Client: The target is a thermonuclease family protein from Alphaproteobacteria: MSFSWAKWLAIAALLAAPVGAFADSDHIIGVANVIDGDTIKIHDQRIRLHGIDAPESSQECHRRDGAAWGCGRQAALALRELIGQRPVTCVRQYADRYGRIVGVCSMGGNDINAWLVANGWAVAYRRYSSDYVGAETVARVSGLGIWSGEFVMPWEWRREKRSQIRVHTERRGELPAH

The starting antibody Fv, numbered sequentially along each chain, is: VH: QVQLQESGPGLVKPSETLSLTCTVSGGSVSTRNSLWGWIRQPPGKGLEWIGSISSSGNTSYNPSLKSRVTISVDTSKNQFSLKMNSMTAADTAVYYCARIQSPDDDDDDDDDDDVIGYWGQGTLVTVSS VL: QSALTQPPSVSGAPGQRVAISCTGSSANSGLLPDIHWYQQLPRTAPKLLIYGEDNRASGVPDRFSGSQSGTSASLVITGLQPEDEADYFCQSYNLRLGQEVFGTGTKVTVL

Where does it sit?

Consultant: Against target Arg97, Tyr98, Arg127 and Tyr128, and a helix bearing Arg158, Arg159 and Arg162. An aspartate-rich CDR-H3 faces this basic surface. All structures and binding effects here are computed, not measured.

Client: What does heavy-chain Asn33Ser/Asp108Asn/Asp111Gly do?

Consultant: Asn33's backbone hydrogen-bonds to target Tyr98, Asp108 grazes target Glu56, and Asp111 touches target Arg97 and Tyr98 near Asp96. The step is predicted to be neutral. Ser33 and Gly111 keep their backbone bonds, while Asn108 makes no lasting contact. Relief from like charges may offset the lost packing.

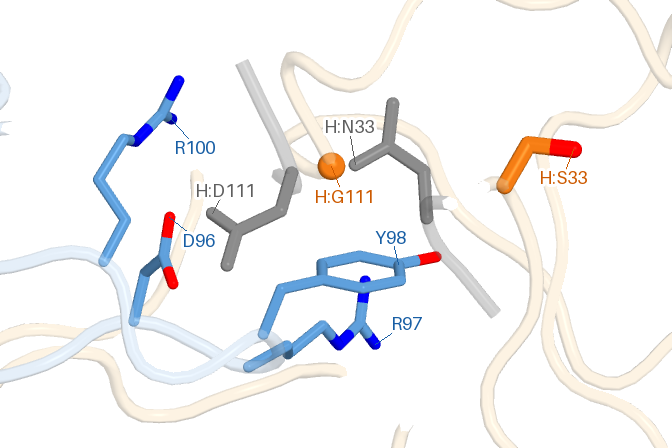
Heavy-chain Asp111Gly/Asn33Ser near target Arg97 and Tyr98, with old side chains gray, new ones orange and target residues blue. Throughout, dashed lines are the polar contacts of just the one model drawn; the text goes by what most predictions agree on, which may be fewer bonds.

Client: And heavy-chain Leu35Gly/Asp110Leu?

Consultant: Leu35, in CDR-H1, rests against target Arg97 and Tyr98; Asp110 forms a salt bridge with target Arg158. This variant is less likely to bind, by the model, which cannot place it reliably. Losing either the packing or the charge pair could be responsible.

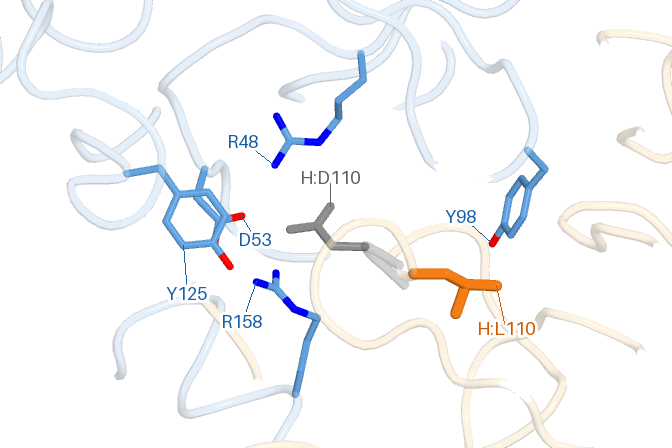
Heavy-chain Asp110Leu near target Asp53 and Arg158.

Client: What about heavy-chain Asp113Tyr with light-chain Pro33Phe/Tyr93Pro?

Consultant: Asp113 pairs with target Arg162, while Pro33 and Tyr93 lean on target Arg127 and Arg97, respectively. The combination comes out behind in the prediction. No dependable arrangement emerges, so contacts cannot explain it, though removing one proline and adding another might reshape the light-chain loops.

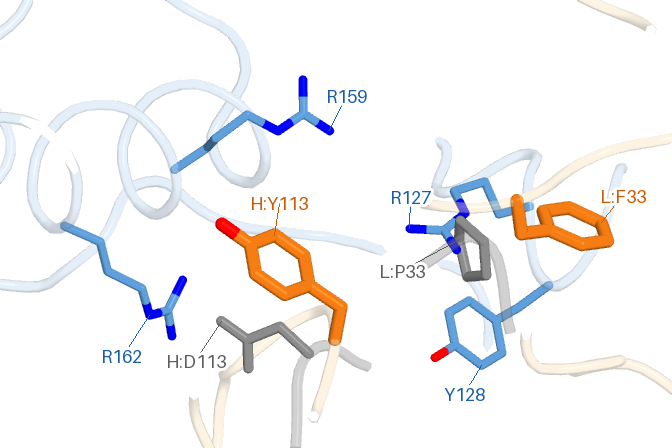
Heavy-chain Asp113Tyr and light-chain Pro33Phe near target Arg127 and Arg162.

Client: How does heavy-chain Asp105Glu with light-chain Asp34Glu fare?

Consultant: Asp105 has no regular partner; Asp34, in CDR-L1, forms a salt bridge with target Arg162. By the score, the variant is level with the parent sequence. Neither glutamate holds a contact, and heavy-chain Asp113 stops packing against that arginine, so the light-chain bridge seems dispensable.

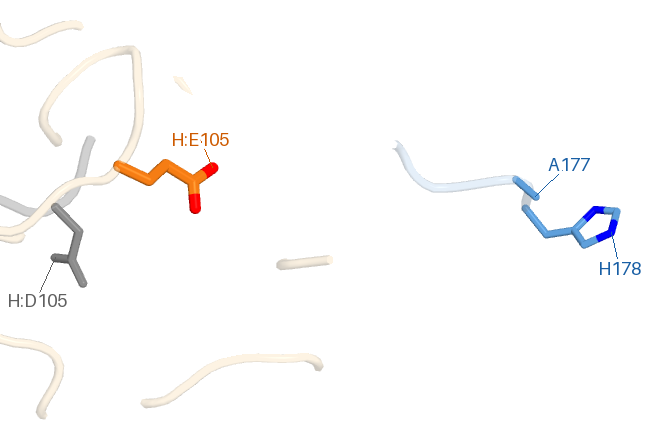
Heavy-chain Asp105Glu with target Ala177 and His178.

Client: What happens with heavy-chain Ser102Val/Asp108Arg?

Consultant: Both lie in CDR-H3, where Ser102 has no stable contact and Asp108 brushes target Glu56. The pair is predicted to be deleterious, and its placement is uncertain. Arginine may suit this basic surface poorly, but valine could also disturb the loop.

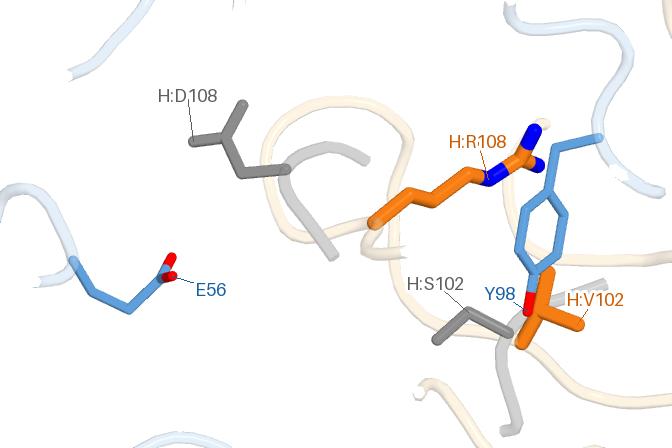
Heavy-chain Asp108Arg/Ser102Val with target Glu56 and Tyr98.

Client: And heavy-chain Ser60Glu with light-chain Glu53Tyr?

Consultant: Ser60, in CDR-H2, just reaches target Arg97; Glu53, in CDR-L2, pairs with target Arg159. The model finds this about as likely to bind as the parent sequence. Glu60 gains a salt bridge to Arg97, while Tyr53 keeps only packing against Arg159, plausibly an even trade. The starting sequence remains the parent.

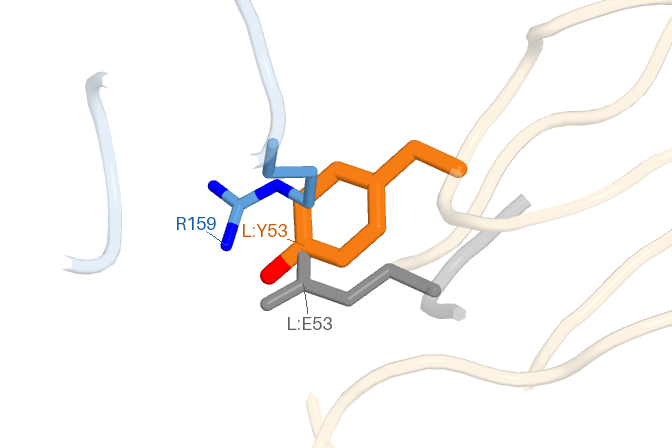
Light-chain Glu53Tyr beside target Arg159.

Client: What about heavy-chain Ser60Leu/Asp113Tyr with light-chain Asp34Pro?

Consultant: Ser60 skims target Arg97, and both aspartates form salt bridges with target Arg162. This step comes out far ahead in the prediction and becomes the parent sequence. The antibody shifts: Leu60, Tyr113 and Pro34 lie against target Arg97, Arg162 and Arg127, respectively, and heavy-chain Asp112 hydrogen-bonds to target Tyr128. Arginine's aliphatic stem and flat tip can accommodate nonpolar and aromatic neighbors, which may explain the gain. No substitution earns the credit alone; Tyr113 also appeared in a losing combination.

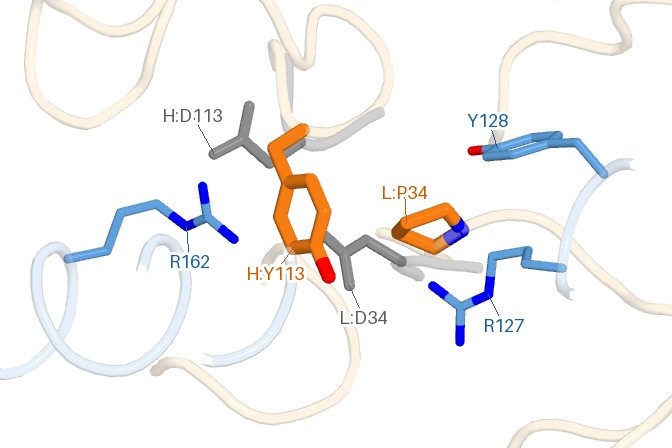
Heavy-chain Asp113Tyr and light-chain Asp34Pro near target Arg127, Tyr128 and Arg162.

Client: What does heavy-chain Leu35Tyr/Leu60Ile do?

Consultant: Both leucines contact target Arg97, and Leu35 also meets target Tyr98. The variant is far inferior by the score. Ile60 still touches Arg97, but Tyr35 reaches only Tyr98, and heavy-chain Asn33 loses its backbone bond there. The ring may fit poorly, although isoleucine's different branching could contribute.

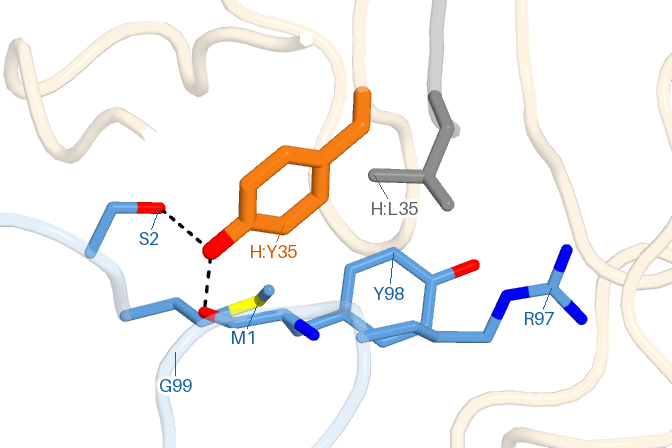
Heavy-chain Leu35Tyr near target Arg97 and Tyr98.

Client: And heavy-chain Asp112Pro with light-chain Tyr51Leu/Asp54Leu?

Consultant: Asp112 hydrogen-bonds to target Tyr128, framework Tyr51 grazes target Arg162 and Arg166, and Asp54 pairs with target Arg159. The model rates this much less likely to bind. Leu51 settles against target Arg166 and Leu175, but Pro112 and Leu54 lose the polar links. The antibody moves, and heavy-chain Asn33 and Asn58 lose their bonds to target Tyr98. Those combined losses probably outweigh the new packing.

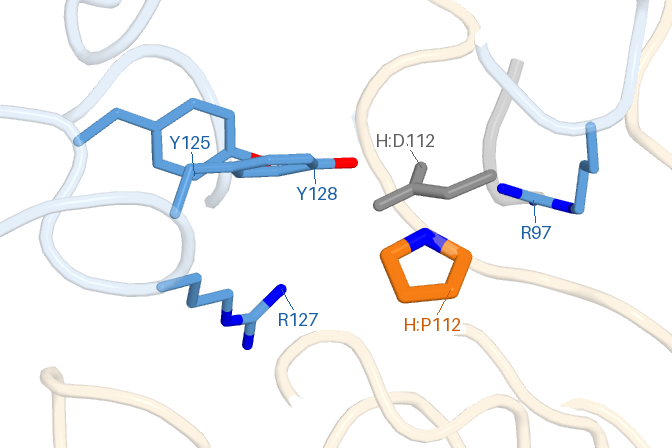
Heavy-chain Asp112Pro near target Tyr125, Arg127 and Tyr128.

Client: How about heavy-chain Ser102Asp/Asp111Ser?

Consultant: Ser102 lacks a steady partner. Asp111 now touches target Arg97 and Tyr98 and pairs with Arg100, but sits near the target's acidic Asp96. The step is predicted to be beneficial and is carried forward. Asp102 forms a salt bridge with target Arg162. Ser111 gives up the Arg100 bridge but keeps the packing and backbone bond, without the repulsion. The negative charge seems better placed, though either substitution could drive the gain.

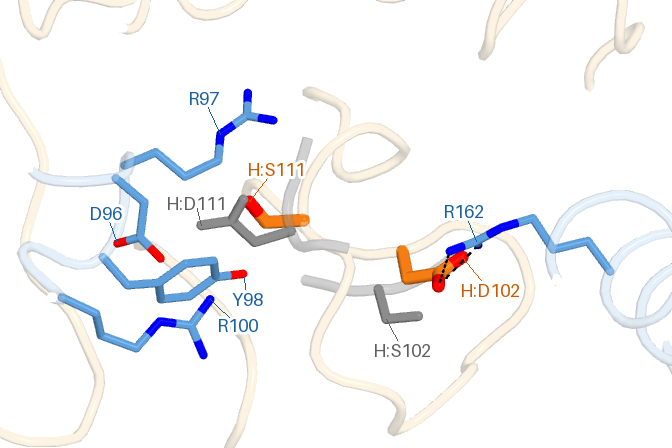
Heavy-chain Asp111Ser/Ser102Asp near target Asp96, Arg97, Tyr98 and Arg162.

Client: What happens with heavy-chain Asp106Tyr/Asp108Ser?

Consultant: Asp106 pairs with target Lys161 and touches Ile165; Asp108 lies near target Glu56, a like charge. Superior by the score, this variant becomes the parent sequence. Tyr106 spreads across target Arg158, Lys161, Arg162 and Ile165, while Ser108 removes the charge conflict. Light-chain Asn55 also gains a hydrogen bond to target Arg166. Broader packing and less repulsion may both help.

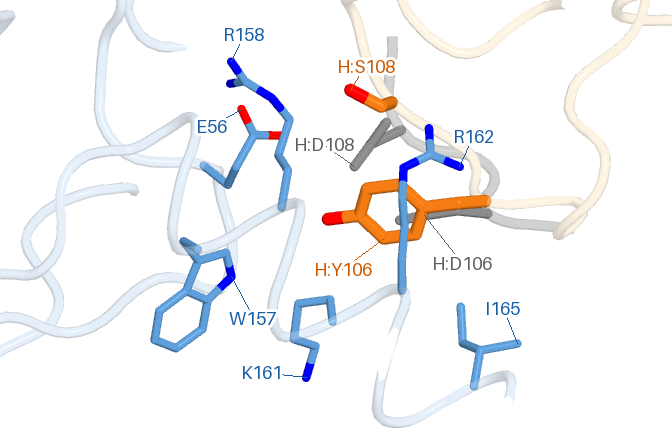
Heavy-chain Asp106Tyr/Asp108Ser near target Glu56, Arg158, Lys161, Arg162 and Ile165.

Client: And heavy-chain Ser111Gly with light-chain Pro34Thr?

Consultant: Ser111 nestles against target Arg97 and Tyr98, and Pro34 against target Arg127. In the prediction, this comes out behind. Gly111 retains only its backbone bond, Thr34 scarcely reaches Arg127, and light-chain Leu32 loses its backbone bond to that arginine. Reduced packing is a plausible cause. Glycine appeared in a neutral step earlier, but there it also removed a charge.

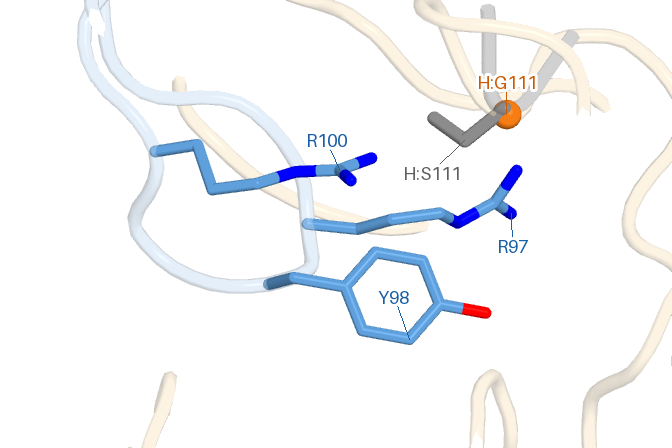
Heavy-chain Ser111Gly beside target Arg97 and Tyr98.

Client: What about heavy-chain Ser34Thr/Asn58Ile?

Consultant: Ser34 lightly touches target Tyr98, and Asn58 hydrogen-bonds to that residue's backbone. The predicted effect is neutral, so the parent sequence stays. Thr34 remains peripheral, and Ile58 merely brushes target Tyr98 and Gly99, suggesting that the lost bond matters little.

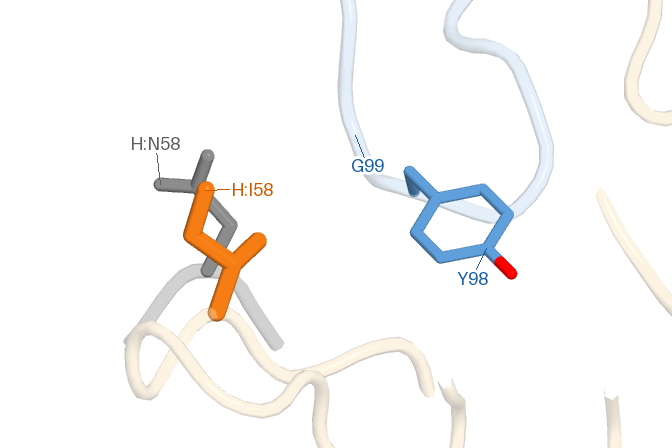
Heavy-chain Asn58Ile near target Tyr98 and Gly99.

Client: How does heavy-chain Tyr113Leu with light-chain Tyr93Phe fare?

Consultant: Tyr113 lies against target Arg162. Tyr93, in CDR-L3, contacts target Asp96 and Arg97 and hydrogen-bonds to the backbone of target Ala95 and Asp96. The variant is inferior by the score. Both replacements still pack, but Phe93 lacks the hydroxyl for those bonds, and heavy-chain Asp104 loses its salt bridge to Arg162. Either loss might account for the decline.

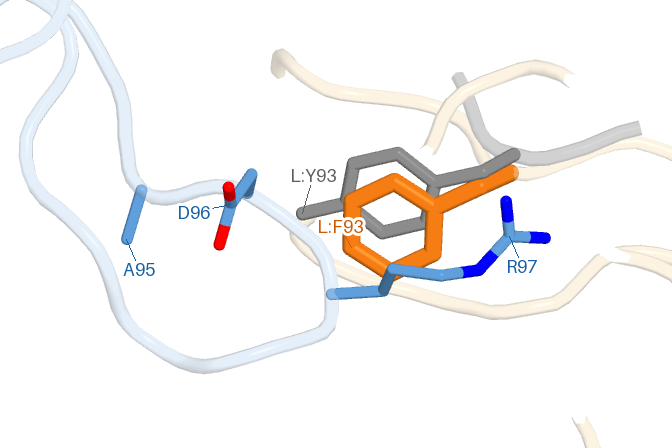
Light-chain Tyr93Phe beside target Ala95, Asp96 and Arg97.

Client: Which design is best overall?

Consultant: The one carrying heavy-chain Ser60Leu/Ser102Asp/Asp106Tyr/Asp108Ser/Asp111Ser/Asp113Tyr and light-chain Asp34Pro. By the model, it is far more likely to bind than the start, and its interface is confidently predicted.

Its sequence is: VH: QVQLQESGPGLVKPSETLSLTCTVSGGSVSTRNSLWGWIRQPPGKGLEWIGSISSSGNTLYNPSLKSRVTISVDTSKNQFSLKMNSMTAADTAVYYCARIQDPDDYDSDDSDYDVIGYWGQGTLVTVSS VL: QSALTQPPSVSGAPGQRVAISCTGSSANSGLLPPIHWYQQLPRTAPKLLIYGEDNRASGVPDRFSGSQSGTSASLVITGLQPEDEADYFCQSYNLRLGQEVFGTGTKVTVL

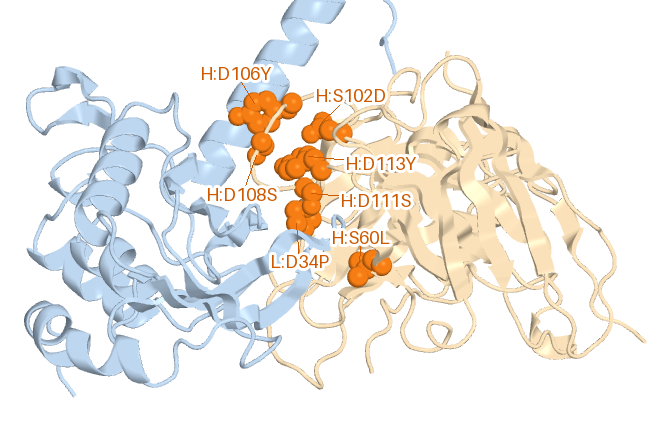
The whole final complex, target pale blue and binder pale orange, with side chains that differ from the start as orange spheres.

Client: What does this target want from a binder?

Consultant: The predictions favor packing against its arginines, supported by well-placed acids, although every step changed several residues together. Around target Arg97 and Tyr98, they favor leucines at heavy-chain 35 and 60, a small neutral serine at heavy-chain 111, and light-chain Tyr93 with its hydroxyl. Along the target's Arg158 to Arg166 helix, they favor tyrosines at heavy-chain 106 and 113, with aspartates at heavy-chain 102, 104 and 110 and light-chain 54. Target Arg127 suits light-chain Pro34, and target Tyr128 suits hydrogen bonding from heavy-chain Asp112.

The predictions caution against glycine or tyrosine at heavy-chain 35, arginine at heavy-chain 108, nonpolar replacements at heavy-chain 110 and 112, and surplus acids beside target Glu56 and Asp96.